# Fitting a minibinder to a type III secretion chaperone

How does a small protein hold on to a surface where oily side chains lie among charged ones? Hydrophobic groups favor burial, but covering a carboxylate costs it its water unless a polar partner compensates. That is the problem posed by our target, a type III secretion system chaperone from Succinivibrio, at a site that mixes aromatic and aliphatic residues with glutamates and aspartates.

The target sequence, possibly one domain of the protein: MDIHSIIKEFCERYSIEGVSPETDGSTFFRVDEQEVGILKSPTDESITIIAEFGEPPEKESSKFAELLLKANFLFLSTEGGTLSQNPGNNKYVFMLPLRLEGLDTDGFVQKLDRFLVKLEEYQILLKEYNPKAASSDNDSVSSQSSLSAFSQMI

Our starting binder, 80 residues long: SPPPRRLSAPGDDPDSDSGVLRRTSKLAMQLRGADAEEFESVFQRFAQVVRRANGLGNPDAEETLRVIRRLLLLQLRRRQ

Predicted complex (target, then binder):
């Protein structure tokens, strides 16, 4: 199926109104209060599911960004997606590419569900990250806790 | 099994964080497909969104844009 047909069926299945692919083939919608984007690649061979999962912490944000970079290693904790930072607003982003070959609406919904599960895990990881509390109380525990949280989420 | 999820239309405020995500994502994807003739036009539109969202003259935003531009230009040269 092509992405326009998949998005049409998806919207009909879930009674989503006011959502349709734009001229450039992109589609945006909300799941609860979470904005999700679907972007078609320039060659039309794939799509990318994208969402933001939070703001950099006020302190130690470089250290957290490094942890995210390590989590990207060989897709170890991303199930084929990537963790990054939107240069426009500096928010942390999770993205998942999907090939369109062989993709249907059921496959898309299944992948979207996995995407949202991972997104929530990254939201929780960010919320639990507190290098200030770790520095004042358990600096070594904060480092271990951050690494352990990544491992436990995998 | 996950709880039921509410699905709805996107927010319509272009200056919200989700509005910035939409505009940066669209321009970034267009930039990935840009050829040598259109590259500078598309990049400047992408840069305008980044600059507006981060504040004009923000040095971290300018560094980010310079690095991204350099990497994209290297990619364009390899395609030629």

The binder lays its N-terminal loop along the target and brings helices against the neighboring strands and loops. Every structure and binding outcome here is a computational estimate, and none has been measured. In each round, a script mutates the best design so far, which we call the current lead.

## 1. Leu21→Phe

We begin in the binder's first helix, where Leu21 rests against the target's Ile50 and Glu52, and replace it with phenylalanine.

The mutation is predicted to improve binding, and this design becomes the current lead. The ring keeps the leucine's partners and also reaches the target's Phe28, Glu35 and Ala51. A broad, flat side chain probably covers more of this strand surface than leucine can.

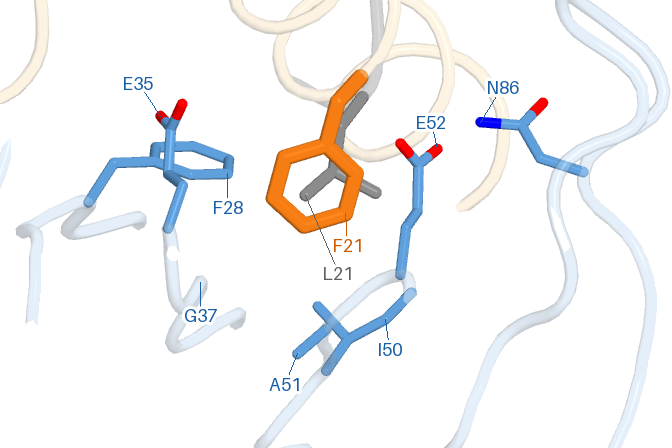
Leu21→Phe near the target's Phe28, Glu35, Ile50 and Glu52, with the old side chain gray, the new one orange and target residues blue. These views use one predicted model apiece and draw its polar contacts as dashes; the discussion ignores those that don't recur across predictions.

## 2. Pro2→Leu

Near the binder's N terminus, Pro2 has no lasting contact with the target. It becomes leucine.

The score is essentially unchanged, so the current lead stands. Leucine finds no consistent partner either, and a hydrophobic group presumably offers little unless it is buried.

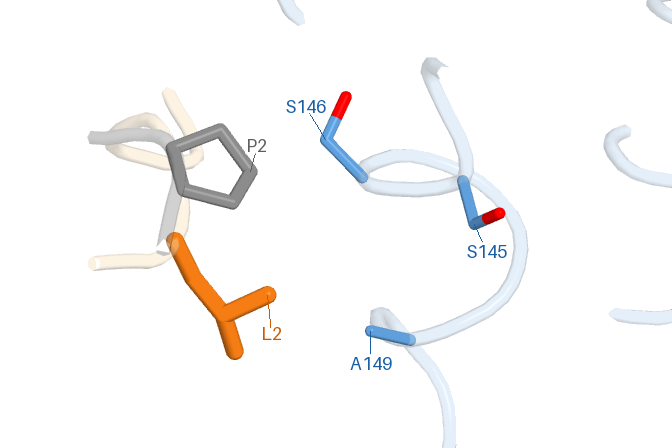
Pro2→Leu with the target's Ser145, Ser146 and Ala149.

## 3. Arg5→His, Val20→His, Phe21→His and Thr24→His

Four binder residues become histidine together. In the loop, Arg5 lies against the target's Val31, Asp32 and Met153 and forms salt bridges with Asp32 and Glu120. In the first helix, Val20 touches the target's Asn89, Phe21 covers its strand patch, and Thr24 hydrogen-bonds to its Asn86.

The predicted loss is large, and the variant is dropped. It cannot be placed reliably on the target, so we have no new contacts to read. Histidine is mostly uncharged at neutral pH and more polar than phenylalanine, so both ion pairing and packing may suffer, but we cannot single out one mutation.

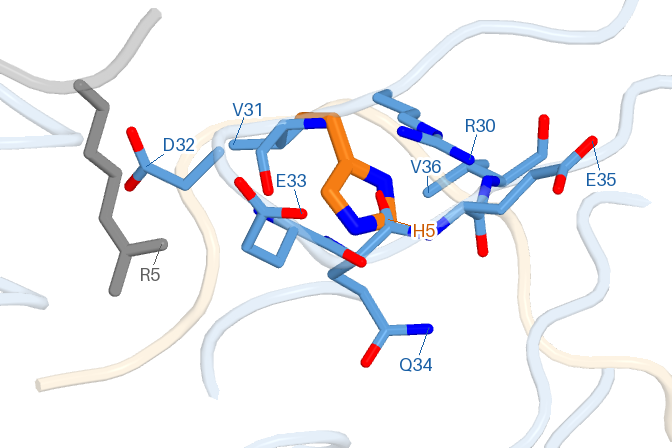
Arg5→His, with the variant laid onto the earlier design's pose, near the target's Val31, Asp32 and Glu33.

## 4. Leu7→Tyr

In the binder's loop, Leu7 sits among the target's Tyr14, Ile16 and Val31. Tyrosine takes its place.

This design is superior by the score and takes over as the current lead. Tyr7 retains those neighbors and adds the target's Phe10 and Phe29, while binder Gly11 gains a backbone hydrogen bond to the target's Glu35. The likely explanation is that the larger ring fills an aromatic-lined hollow more completely.

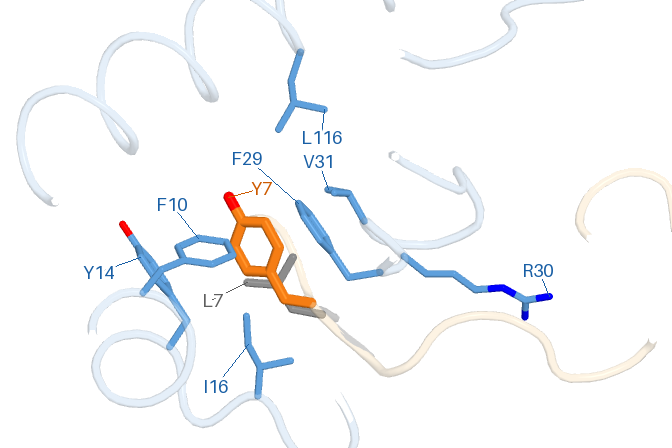
Leu7→Tyr among the target's Phe10, Tyr14, Ile16, Phe29 and Val31.

## 5. Phe21→Leu

Binder Phe21, which spans the target's Phe28, Glu35, Ile50, Ala51 and Glu52, now returns to leucine.

The variant is predicted to bind worse, and phenylalanine stays. Leucine reaches only Ile50 and Glu52, as it did at the start. Seeing the first round run in reverse, with Tyr7 now present, strengthens the inference that the ring's extra coverage matters.

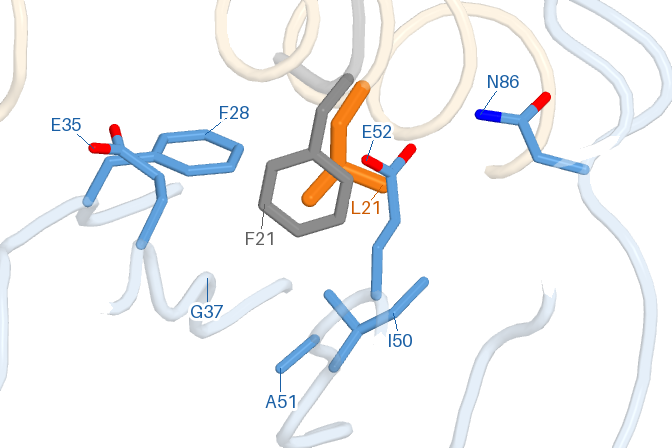
Phe21→Leu near the target's Phe28, Glu35, Ile50 and Glu52.

## 6. Arg22→Asn

Next door, binder Arg22 lies against the target's Phe28 and Glu35 and forms a salt bridge with that glutamate. We substitute asparagine.

The result is a predicted loss, so we keep arginine. Asn22 still touches Phe28 and hydrogen-bonds to Glu35, but the charge pairing is gone, as is the bond from binder Thr24 to target Asn86. A short, neutral amide is probably a poorer partner for this carboxylate than a long, positive side chain.

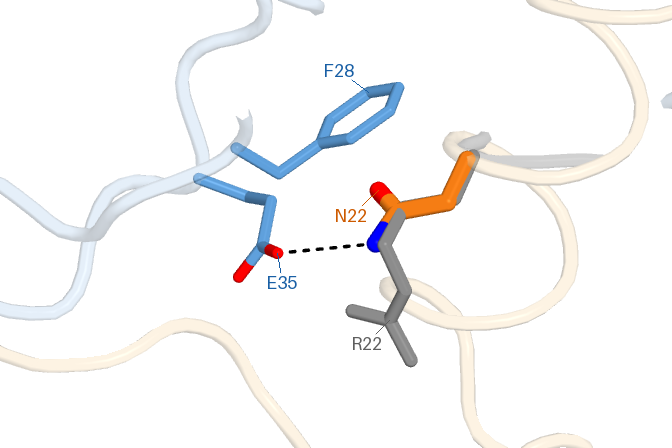
Arg22→Asn beside the target's Phe28 and Glu35.

## 7. Phe46→Tyr

In the binder's second helix, Phe46 leans on the target's Pro87. Changing it to tyrosine adds a hydroxyl.

Predicted binding stays about level, and the mutation is not kept. Tyr46 only grazes the target's Pro87 and Gly88, while binder Thr64 comes into contact with Pro87. Small gains and losses around the interface may simply cancel.

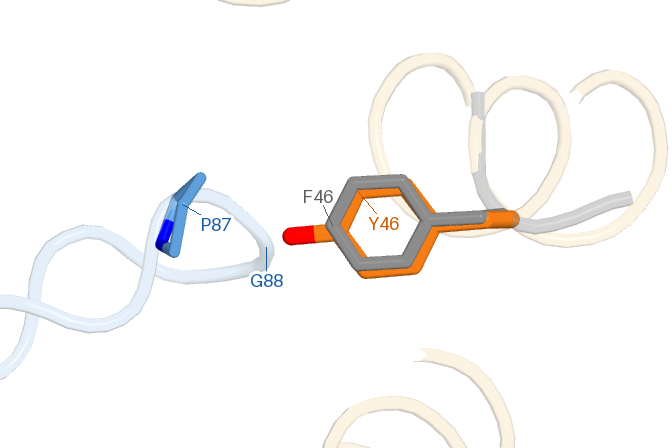
Phe46→Tyr beside the target's Pro87 and Gly88.

## 8. Pro2→Leu

Binder Pro2, still without a regular partner, is changed to leucine again, this time in a design carrying Tyr7.

The score does not separate the two designs, and proline remains. Leu2 again fails to settle on the target, which suggests that this end of the chain is loosely held.

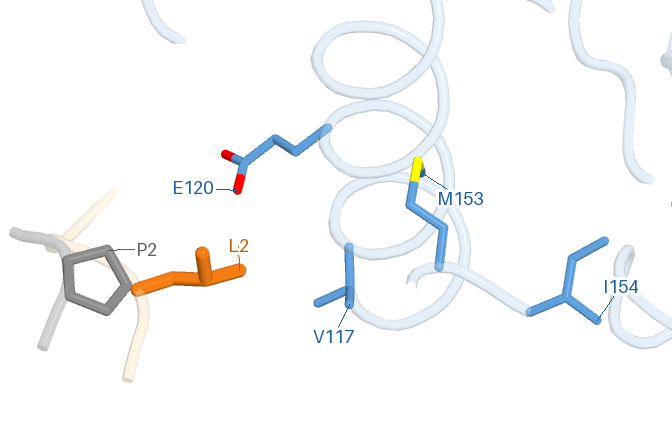
Pro2→Leu with the target's Val117, Glu120, Met153 and Ile154.

## 9. Ala9→Pro

Ala9, in the binder's loop, touches the target's Gly18. Proline in its place restricts the backbone.

We see neither a predicted gain nor a loss, and the current lead holds. Pro9 meets the same glycine, though binder Phe46 slips off target Pro87. The loop apparently accommodates proline without profiting from the stiffness.

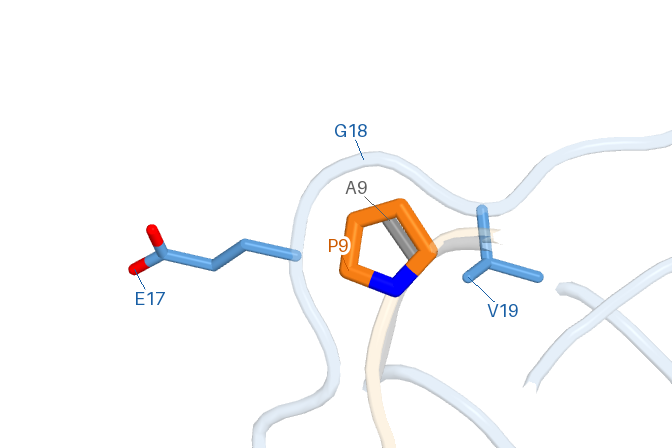
Ala9→Pro near the target's Glu17, Gly18 and Val19.

## 10. Ser8→Ala

Binder Ser8 makes a main-chain hydrogen bond with the main chain of the target's Arg30. Alanine removes its hydroxyl.

The variant is predicted to bind about as well and is not adopted. The hydrogen bond survives, as we might expect when neither side chain takes part in it.

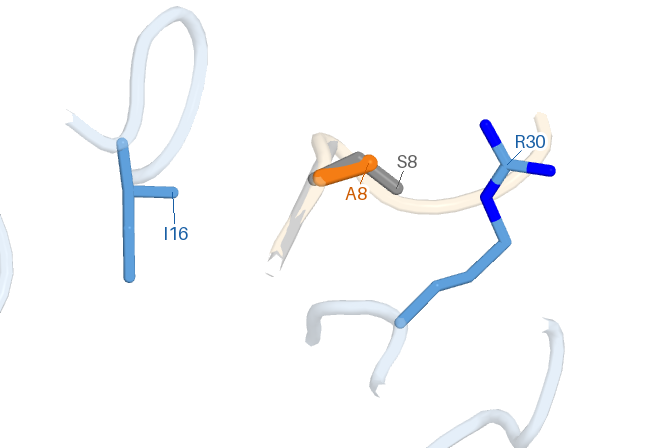
Ser8→Ala near the target's Ile16 and Arg30.

## 11. Pro3→Ala

Binder Pro3, another N-terminal residue with no persistent target contact, becomes alanine.

The two designs are comparable by the score, so we stay with proline. Alanine also remains clear of the target, and the added backbone freedom seems to matter little.

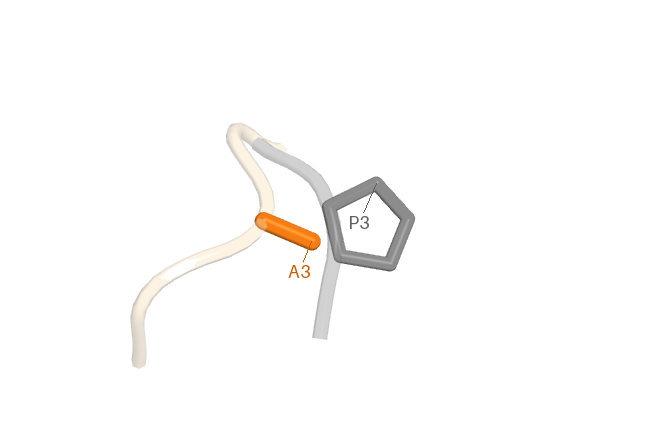
Pro3→Ala, with no target residue close enough to be drawn.

## 12. Asn54→Gln

From the second helix, binder Asn54 hydrogen-bonds to the target's Asn90 and to the backbone of its Pro87. Glutamine extends the amide by one methylene.

This leaves predicted binding much as it was, and the current lead is unchanged. Gln54 makes the same bonds, so the target's loop appears to accept an amide at either length.

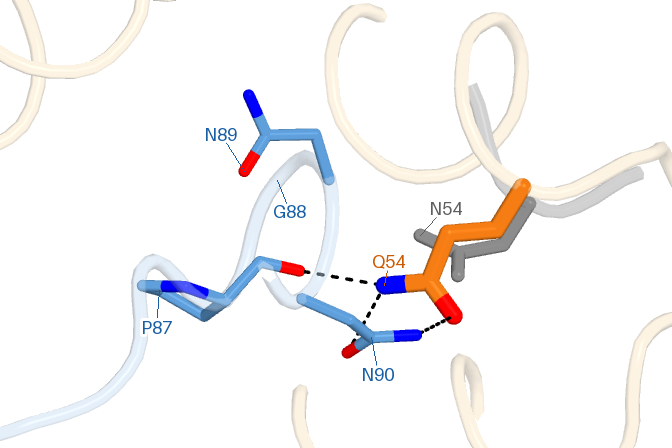
Asn54→Gln beside the target's Pro87, Gly88, Asn89 and Asn90.

## 13. Phe21→Val

We return to binder Phe21, spread across the target's strands from Phe28 to Ile50 and Glu52, and put in valine.

The mutation is predicted to impair binding severely and is discarded. Val21 touches only Glu52, and the binder's Val20, Ser25 and Met29 lose contacts too. Phenylalanine, leucine and valine thus rank in order of size, suggesting that hydrophobicity needs reach here. Valine's weaker preference for helices may add to the cost.

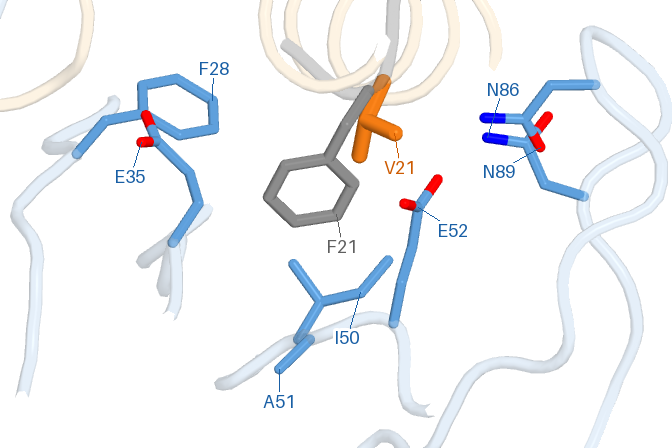
Phe21→Val near the target's Phe28, Glu35, Ile50 and Glu52.

## 14. Pro2→Leu, Ser18→Ala, Arg23→Gln and Asn54→Gln

Of these binder residues, Pro2 and Arg23 have no stable target contact. Ser18, in the first helix, touches and hydrogen-bonds to the target's Glu35, and Asn54 bonds to its Asn90 and Pro87 backbone.

Together the mutations give a predicted gain, and all four enter the current lead. Leu2 just brushes the target's Val117, Ala18 touches Glu35 without the hydrogen bond, and Gln23 stays free. Gln54 keeps its bonds and adds contact with the target's Gly88. Elsewhere, binder Arg6 gains a salt bridge to target Glu33, and binder Thr64 meets target Pro87.

Leu2 and Gln54 were each neutral alone, and the other two are untested separately. Alanine may stabilize the helix, but no single mutation can claim the credit.

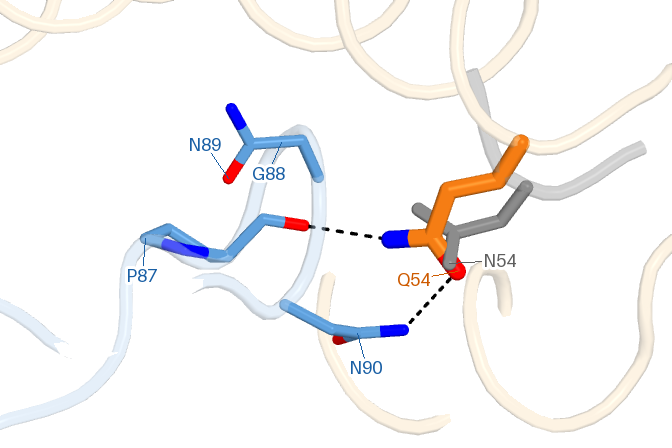
Asn54→Gln, one of this round's mutations, with the target's Pro87, Gly88 and Asn90.

## 15. Ala9→Pro, Arg22→Ala, Lys26→Arg and Gln54→Asn

Binder Arg22 and Lys26, in the first helix, both touch the target's Phe28 and form salt bridges with its Glu35 and Glu22, respectively. Binder Ala9 touches target Gly18, and Gln54 engages the target's Pro87, Gly88 and Asn90.

The combination is inferior by the score and is set aside. Ala22 and Arg26 still touch Phe28, but both salt bridges disappear, and Arg26 instead hydrogen-bonds to the target's Ser26. Pro9 keeps its contact, and Asn54 still bonds to the same loop. Lost charge pairing is a plausible cause, consistent with round 6, though not isolated here.

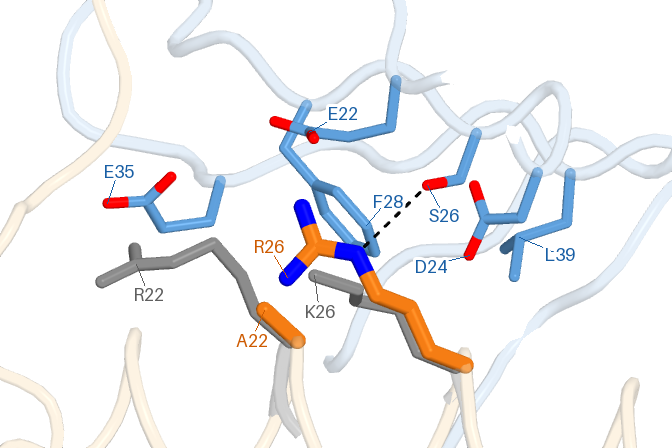
Lys26→Arg and Arg22→Ala near the target's Glu22, Ser26, Phe28 and Glu35.

## 16. Pro10→Asp, Arg22→Ser, Ser25→Ala and Ala53→His

In the binder's loop, Pro10 rests on the target's Phe28 and Phe29. Binder Arg22 touches Phe28 and pairs with Glu35, Ser25 contacts the target's Phe28 and Leu39, and Ala53 grazes its Gly88.

This variant is predicted to bind far worse, and we leave it behind. Asp10 keeps Phe28 but loses Phe29 and sits close to the like-charged Glu35, while Ser22 offers that glutamate no salt bridge. Ala25 retains only Leu39, and His53 hardly meets Gly88. Bringing in a negative charge while removing a positive one probably hurts, although the individual effects cannot be separated.

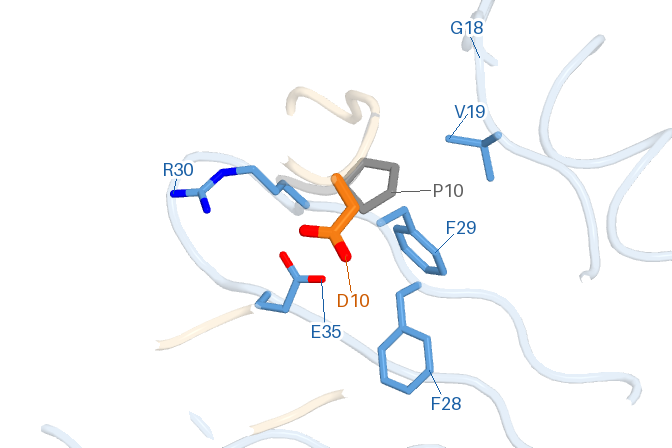
Pro10→Asp near the target's Phe28, Phe29 and Glu35.

## 17. Gln44→Glu

Binder Gln44, in the second helix, has no sustained contact with the target. Glutamate gives it a negative charge.

Predicted binding barely moves, and the current lead is retained. Glu44 also stays off the target, so an added acid seems tolerable away from the interface.

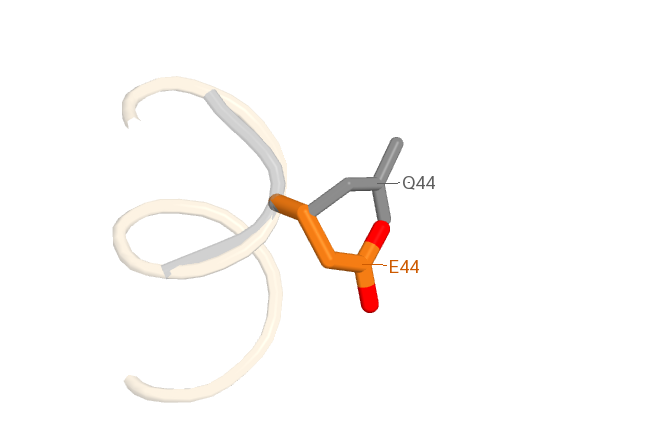
Gln44→Glu, with no target residue near enough to be shown.

## 18. Tyr7→Phe, Phe21→Leu, Lys26→Arg and Gln54→Asn

Binder Tyr7 occupies the hollow around the target's Phe10, Tyr14 and Phe29, and Phe21 covers the patch around its Ile50. Binder Lys26 touches target Phe28 and pairs with Glu22, while Gln54 holds the target's Pro87 loop.

The set is predicted to impair binding and is not carried forward. Phe7 keeps all the tyrosine's partners, but Leu21 retreats to Ile50 and Glu52. Arg26 trades Glu22 for a salt bridge with the target's Asp24 and a hydrogen bond to its Ser26, and Asn54 still bonds to the loop. The binder's Arg5 and Arg6 lose salt bridges. Leu21 is the likeliest contributor, since it lowers the score alone in round 5, but the others may share the cost.

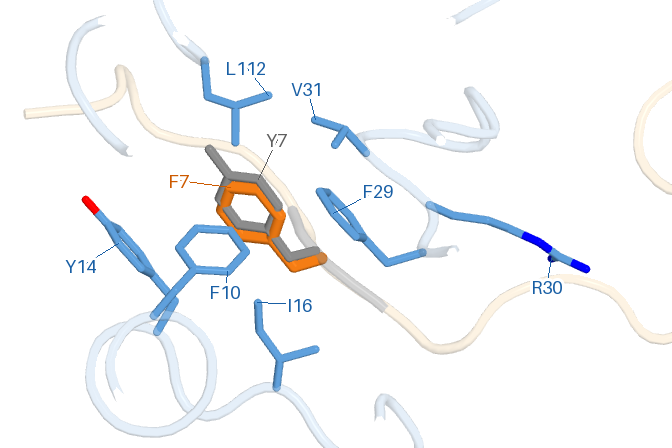
Tyr7→Phe among the target's Phe10, Tyr14, Ile16, Phe29 and Val31.

## What this target asks of a binder

The best design comes from round 14 and carries Pro2→Leu, Leu7→Tyr, Ser18→Ala, Leu21→Phe, Arg23→Gln and Asn54→Gln. It is predicted to bind far better than the start, with a confidently modelled interface.

Its sequence: SLPPRRYSAPGDDPDSDAGVFRQTSKLAMQLRGADAEEFESVFQRFAQVVRRAQGLGNPDAEETLRVIRRLLLLQLRRRQ

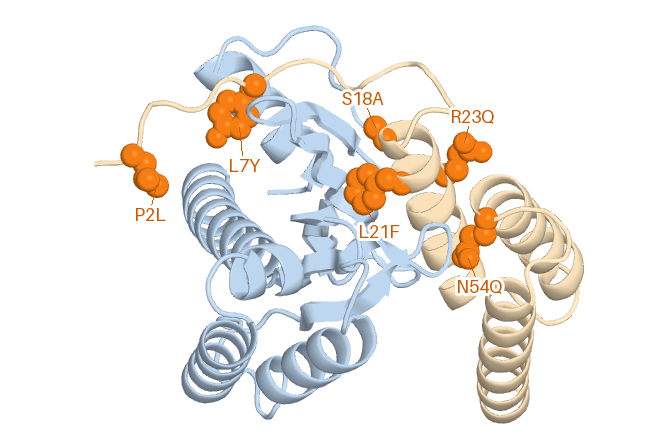
The final complex, with the target pale blue, the binder pale orange and side chains that differ from the start as orange spheres.

The predictions most clearly favor large aromatic side chains at two binder positions. Tyrosine at 7 fills the hollow formed by the target's Phe10, Tyr14, Ile16, Phe29 and Val31, though the value of its hydroxyl is unresolved. Phenylalanine at 21 spans the target's Phe28, Glu35, Ile50, Ala51 and Glu52.

They also favor arginine at binder position 22, facing the target's Glu35. The salt bridges from binder Arg5, Arg6 and Lys26 to target Asp113, Glu33 and Glu22 look worth preserving, as does binder Pro10 against target Phe28 and Phe29, but none is tested alone. Binder position 54 accepts either amide against the target's Pro87 loop, and position 8 appears to work through its backbone.

On these predictions, we should avoid shrinking binder position 21 or removing the charge at 22 and, more tentatively, placing an acid near the target's Glu35 or putting histidine at several interface positions at once. Single mutations at residues that stay clear of the target show little predicted effect.